The surface this binder covers is made mostly of loops and short stretches of helix, with nonpolar side chains set among charged ones. It belongs to an NADPH-dependent FMN reductase-like domain-containing protein from a Gammaproteobacteria bacterium. All structures and outcomes here are computed predictions, and none comes from an experiment.

Target sequence: MQVCSWFDRRRTVPSFLCFCGSARAASFNQLTLDVLTDAVQATGAEVTRISLRDVGAPLYDGDLEAEQGQPDGIKRLRRAIEAHNGLLIGCPEYNGYITPLLLNTLNWATRSESATPDLAPFRNKLVVISSTSPGSLGGMRASRELHNFMTGTGALVLPQVFSIPRALDAFDDDGNLTDDRALGQAEVIAARLVDMASRLA

The starting binder, a helical minibinder of 82 residues: SDEEFERIRRAFAAVAEEYGDLDDDDVESAARAVYKRAKRRGLDIEEVAELGAEALEQYFENGGDQAPLERFYAFLRNSRRR

Here is the predicted structure of the unmutated complex.
């Protein structure tokens, strides 16, 4: 047996954890994230979709953490982040910024079970952000803030945000994105994400 | 008709002008999308214009929370008013 066949890497498919900062069913940002997620799945990658409602973290409070410890949903989320090659994050905009649900959840996820900072789940984790809005900016204000936040955790955030402008016109009655150019962008981003995940594995 | 579309466009434009966050092309795009859906469903254009403008106003008043717009869009997609 040649040494090359002993080290013939049987690549497990890259895997991605997906969640949206809006917990509302059929939100425009969930629809946008679904387009990106479907493009990633179409490459053969595995996708795990979760709802931040099911994480269920209370508002972060240091006294709450000291008294009650890390919420069970946060323990599960941290393990899921660790288990996946990357994250696909839908970023709704509220007052030009990240929504309270998303920001609070991510802040909790930077905490260890010992009530100390612990960024290990995020270190070198690939991240792609999606966003949409009714205007031409497509949620870029909040997505830039999330990009900065995630970079600060040590994550490798792709510079391309999957941003869909004019949400009221972007989706048909079935919730499908109708712009072929935007669909093509999702494919390009997905291919790049999967290629990077494969190289880092 | 052109008059029906313009009714929706004017309603949206009035809200957008107050808040300044959507330009004329954004307003036109939104109004056209809403008009097409309303016509397809046979909805009362005046009521659609009023509900749409209200949803857009709530979106701006609530810091860009999209829930009012999403509820309005669900109404347009599933509307059979009772």
């Amino acid at each position: 047996m040649q040494v090359c066949s002993w080290f013939d890497r049987r690549r497990t498919v890259p895997s991605f954890l997906c969640f949206c900062g809006s917990a509302r069913a059929a939100s425009f940002n969930q629809l946008t994230l679904d387009v990106l997620t479907d493009a990633v799945q179409a490459t053969g990658a595995e996708v795990t979709r979760i709802s931040l409602r099911d994480v269920g973290a209370p508002l972060y409070d240091g006294d709450l953490e000291a008294e009650q410890g890390q919420p069970d949903g946060i323990k599960r989320l941290r393990r899921a982040i660790e288990a996946h090659n990357g994250l696909l994050i839908g970023c709704p905009e509220y007052n030009g910024y990240i929504t309270p649900l998303l920001l609070n959840t991510l802040n909790w996820a930077t905490r260890s079970e010992s009530a100390t900072p612990d960024l290990a789940p995020f270190r070198n984790k690939l991240v792609v952000i999606s966003s949409t809005s009714p205007g031409s900016l497509g949620g870029m204000r909040a997505s830039r803030e999330l990009h900065n936040f995630m970079t600060g955790t040590g994550a490798l955030v792709l510079p391309q945000v999957f941003s869909i402008p004019r949400a009221l016109d972007a989706f048909d009655d079935d919730g499908n994105l109708t712009d072929d150019r935007a669909l093509g962008q999702a494919e390009v981003i997905a291919a790049r994400l999967v290629d990077m995940a494969s190289r880092l594995a | 008709s052109d008059e029906e579309f313009e009714r929706i466009r004017r309603a949206f434009a009035a809200v957008a002008e107050e808040y300044g966050d959507l330009d004329d092309d954004d307003v036109e795009s939104a109004a056209r999308a809403v008009y097409k859906r309303a016509k397809r469903r046979g909805l009362d254009i005046e009521e659609v214009a009023e509900l749409g403008a209200e949803a857009l106003e709530q979106y701006f008043e609530n810091g860009g929370d999209q829930a009012p717009l999403e509820r309005f869009y669900a109404f347009l997609r599933n509307s059979r008013r009772r």

The binder meets the target mainly through helices 2 and 4. Each candidate is made from the template, the best design so far, and compared with it.

We begin with A30P in helix 2, where the binder's Ala30 rests against the target's Leu168. The change is predicted to be deleterious. Proline keeps that contact and also reaches the target's Arg166, but it lacks a backbone NH and probably strains the helix.

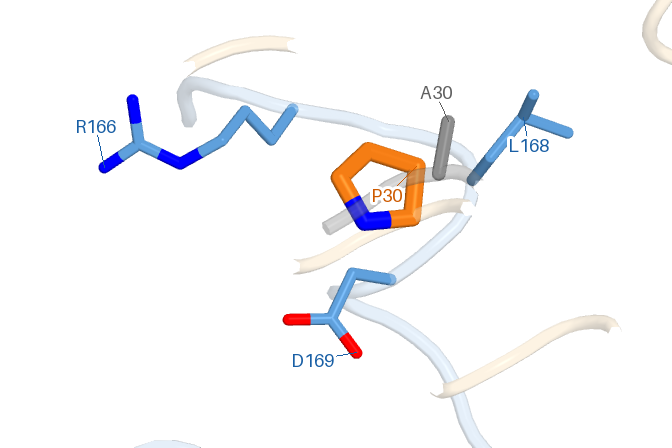
A30P beside the target's Arg166, Leu168 and Asp169, with the old side chain gray, the new one orange and target residues blue. Throughout, dashed lines are the polar contacts of just the one model drawn; the text goes by what most predictions agree on, which may be fewer bonds.

R77Y replaces a helix 4 arginine that lies against the target's Asp173 and hydrogen-bonds to its backbone. The predicted effect is neutral, so the template stays. Tyrosine still touches Asp173 without the hydrogen bond, which suggests that this bond contributes little.

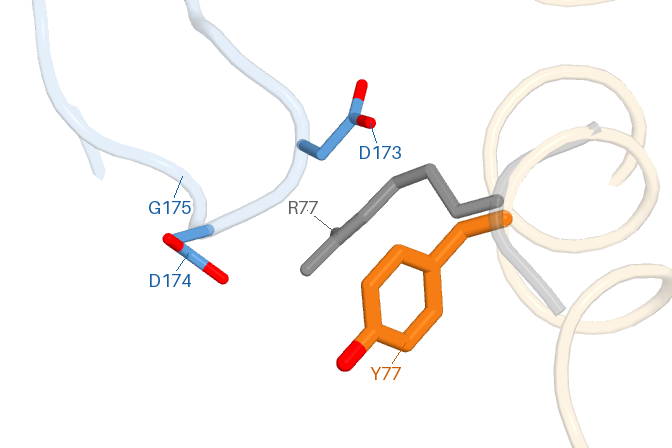
R77Y with the target's Asp173, Asp174 and Gly175.

R37K+E70L alters both helices. The binder's Arg37 forms a salt bridge with the target's Asp173 and a hydrogen bond to the Phe171 backbone. Its Glu70 pairs with the target's Arg24, touches Ser27 and Phe28, and hydrogen-bonds to the Phe28 backbone. This candidate is a poorer predicted binder, and its placement on the target is uncertain. Leucine cannot make glutamate's polar bonds and lysine has less reach than arginine, so either could be responsible.

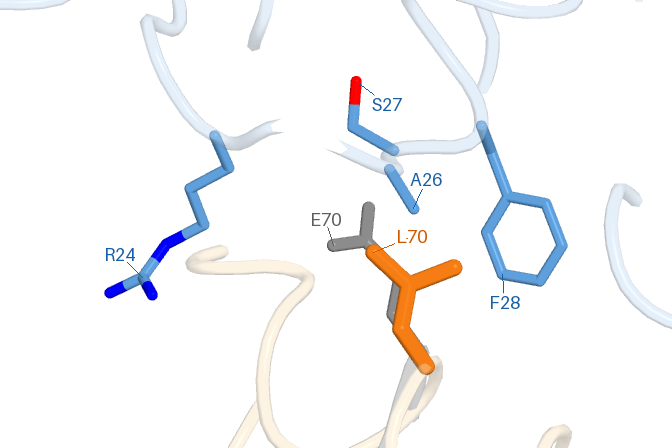
E70L with the target's Arg24, Ala26, Ser27 and Phe28.

Next comes L69F+Y73R, in helix 4. Leu69 sits against the target's Pro134 and Leu168, while Tyr73 covers the target's Phe28 and Leu168 and hydrogen-bonds to the latter's backbone. Predicted binding is far weaker, with no reliable binding arrangement. A bulky ring may crowd this nonpolar patch, or a charge may be unwelcome there.

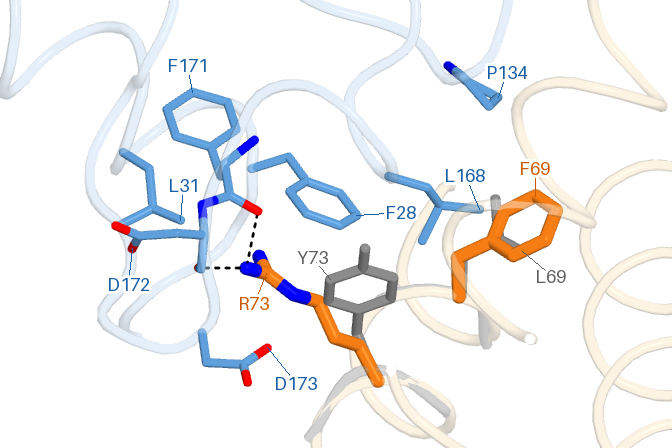
L69F+Y73R with the target's Phe28, Leu31, Pro134, Leu168 and Phe171 to Asp173.

R37Y changes only the binder arginine that bonds to the target's Phe171 and Asp173. It scores below the template. Tyrosine keeps the backbone hydrogen bond and touches Asp173, but cannot form a salt bridge, and losing that charge pair is the likely cost.

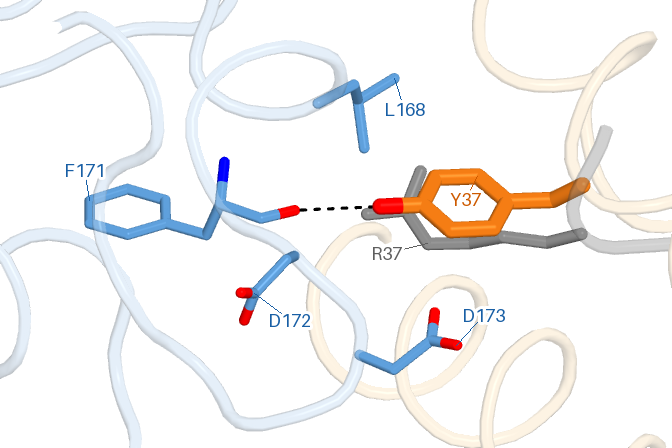
R37Y with the target's Leu168, Phe171, Asp172 and Asp173.

In A33V+L69Y, the binder's Ala33 in helix 2 is next to the target's Asp169, and Leu69 is against the target's Pro134 and Leu168. The pair is predicted to be strongly deleterious, and the binder's position becomes uncertain. Both replacements are larger, so crowding is plausible, though we cannot say at which site.

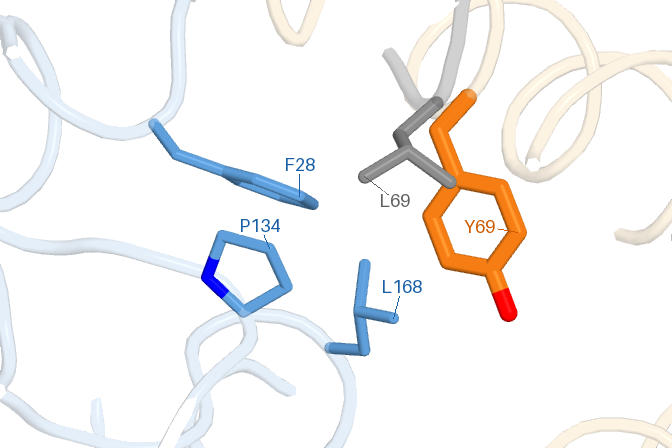
L69Y with the target's Phe28, Pro134 and Leu168.

Y73W exchanges the binder ring that covers the target's Phe28 and Leu168 and bonds to the Leu168 backbone. The modelled interface improves, and this becomes the template. Tryptophan gives up the hydrogen bond but extends to the target's Leu31 and Phe171, while the binder's Gln66 gains contact with the target's Ser133 and Pro134. Nonpolar contact appears to suit this site better than a hydroxyl does.

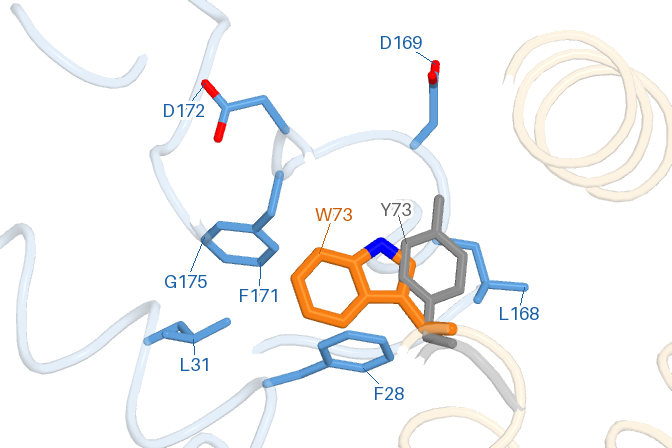
Y73W with the target's Phe28, Leu31, Leu168, Asp169, Phe171, Asp172 and Gly175.

D25E+K39D changes two helix 2 residues: Asp25 only grazes the target's Arg166, and Lys39 has no lasting contact. Predicted binding is essentially unchanged, and neither is kept. The longer Glu25 forms a salt bridge with Arg166, while Asp39 stays clear of the target. An extra charge pair need not help, perhaps because water competes for it.

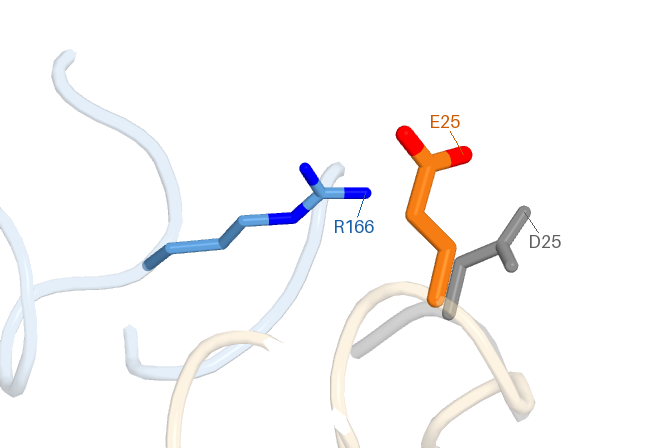
D25E with the target's Arg166.

K36R+E70D combines a helix 2 lysine that makes no regular contact with the glutamate that holds the target's Arg24, Ser27 and Phe28. The modelled interface deteriorates. Arg36 gains a salt bridge to the target's Asp169, and Asp70 keeps the polar bonds but no longer lies against Phe28. The binder's Gln66 gains a hydrogen bond to the target's Asn29 while losing its packing with Phe28, Ser133 and Pro134. The shorter acid may shift helix 4, although its effect is not isolated.

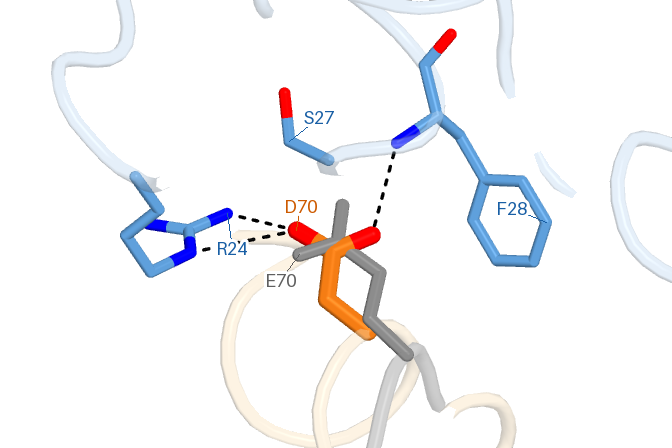
E70D with the target's Arg24, Ser27 and Phe28.

Consider W73M+R77K. In the template, Trp73 spans the target's Phe28, Leu31, Leu168 and Phe171, and Arg77 simply touches Asp173. The pair is predicted to be beneficial and is carried forward. Met73 touches only Leu168, Lys77 hydrogen-bonds to the Asp173 backbone, and the binder's Arg37 loses a hydrogen bond to the Leu168 backbone. These contacts do not readily explain the gain, and neither change can take the credit alone.

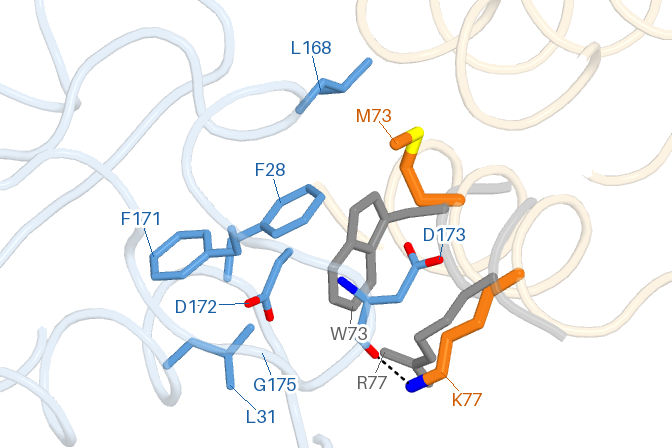
W73M+R77K with the target's Phe28, Leu31, Leu168, Phe171 to Asp173 and Gly175.

G63Y+L69M involves the loop before helix 4, where Gly63 makes a backbone-to-backbone hydrogen bond with the target's Asn95, and the leucine against the target's Pro134 and Leu168. The candidate scores far below the template. Tyr63 keeps the bond and adds contact with the target's Tyr94 and Asn95, but Met69 loses Pro134. That loss may matter, or the loop may need a backbone shape that favors glycine.

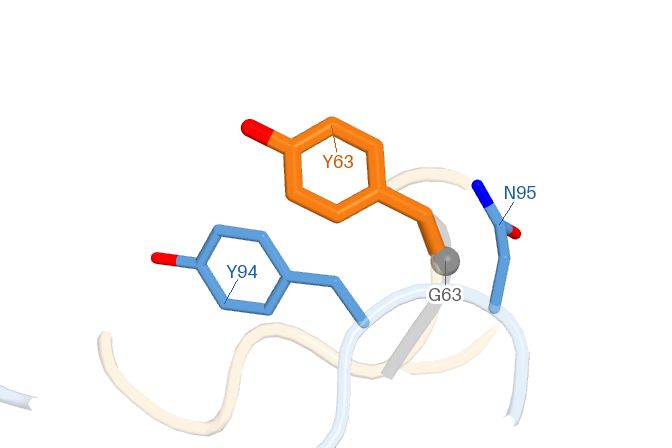
G63Y with the target's Tyr94 and Asn95.

F12L+Y19H lies in helix 1, where neither original residue has a persistent target contact. This is a better predicted binder, and it becomes the template. The new residues also stay off the target, but the binder's Arg32 gains a salt bridge to the target's Asp169, and its Ala33 now touches Leu168. The effect is presumably indirect, perhaps through how helix 1 supports helix 2.

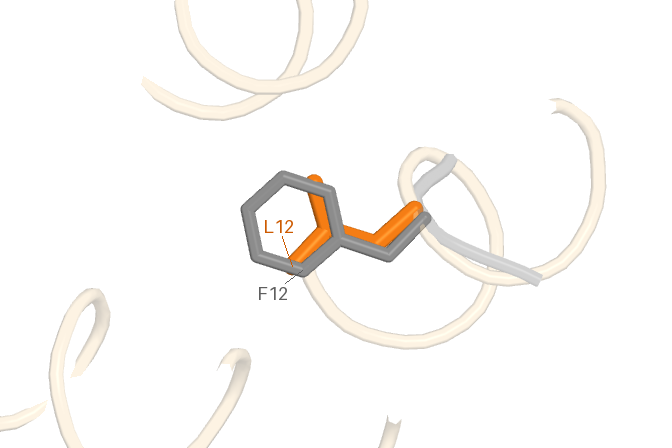
F12L, with no target residue near enough to be drawn.

A67V+E70Y returns to helix 4, where Ala67 touches the target's Arg24 and Glu70 pairs with it while bonding to the Phe28 backbone. Predicted binding is weaker. Both new residues reach the target's Ala26, but Tyr70 makes neither polar bond, and the binder's Arg71 now sits near the like-charged Arg24. The binder's Ala33 and Gln66 also lose contact with Leu168 and Ser133, respectively. Added bulk apparently fails to make up for the missing acid.

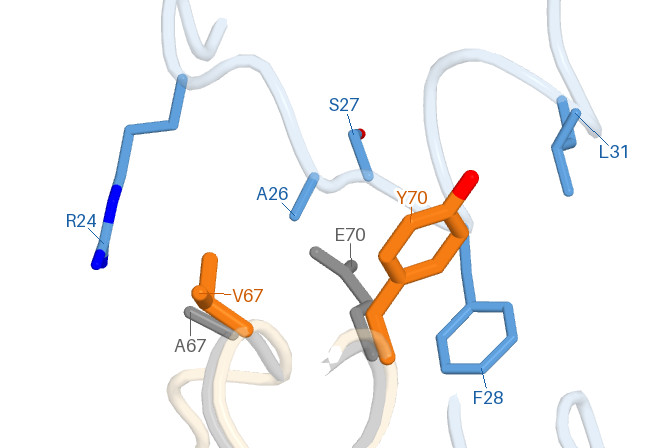
A67V+E70Y with the target's Arg24, Ala26, Ser27, Phe28 and Leu31.

With A33F+R37H, we replace the helix 2 alanine against the target's Leu168 and Asp169, and the arginine bonded to its Phe171 and Asp173. The modelled interface deteriorates sharply, leaving no dependable placement. Phenylalanine may not fit, and the shorter, mostly neutral histidine is unlikely to preserve the salt bridge.

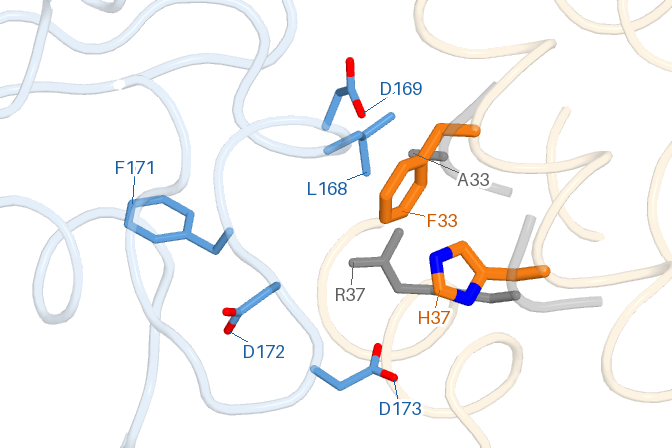
A33F+R37H with the target's Leu168, Asp169 and Phe171 to Asp173.

D26I+R32N also lies in helix 2. Asp26 touches the target's Gly135 and Ser136, hydrogen-bonds to the Ser136 backbone and pairs with Arg166, while Arg32 pairs with the target's Asp169. The candidate scores below the template. Ile26 touches only the target's Pro134, and Asn32 makes just a hydrogen bond to Asp169. The binder's Asp23 and Asp25 pick up Ser136, but its Asp21, Ser29 and Gln66 lose their links to Arg141, Asp169 and Ser133, respectively. The lost charge pairs probably outweigh the gains.

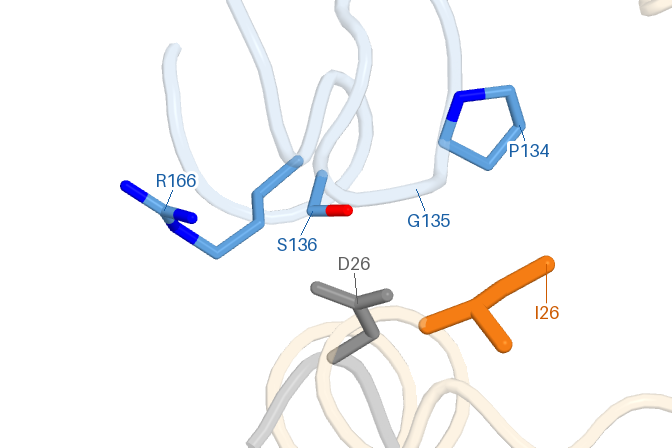
D26I with the target's Pro134, Gly135, Ser136 and Arg166.

The best design overall carries F12L+Y19H+W73M+R77K, with position 73 having passed from tyrosine through tryptophan to methionine. It is a far better predicted binder than the start, and its interface is modelled with confidence.

Its sequence: SDEEFERIRRALAAVAEEHGDLDDDDVESAARAVYKRAKRRGLDIEEVAELGAEALEQYFENGGDQAPLERFMAFLKNSRRR

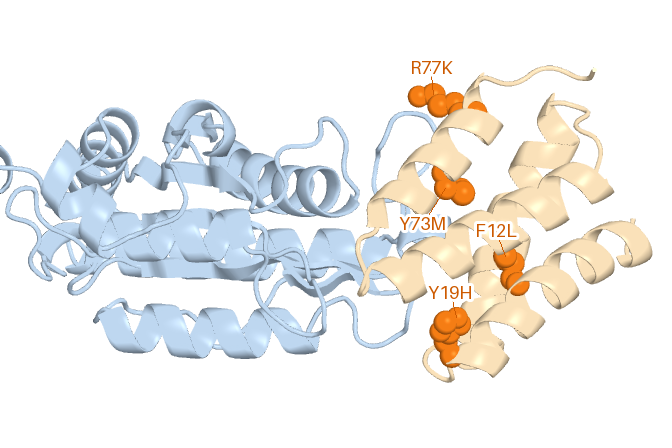
The whole final complex, with the target pale blue, the binder pale orange and side chains that differ from the start as orange spheres.

For this target, the predictions favor nonpolar contact with Pro134 and Leu168, supplied by the binder's Leu69 and Met73, with Gln66 alongside. Around these they favor complementary charges: the binder's Glu70 and Asp65 for the target's Arg24, Asp26 for Arg166, Asp21 for Arg141, Arg32 for Asp169, and Arg37 and Arg40 for Asp173. The case for Arg37 is the most direct, while several others are supported only by their modelled contacts. Binder position 77 tolerates different side chains, and helix 1 can matter without touching the target.

The predictions disfavor proline at binder position 30 and loss of the charge at 37. With less certainty, since these changes came in pairs, they also disfavor enlarging Ala33 or Gly63, replacing Asp26, Leu69 or Glu70, and putting a charge at 73.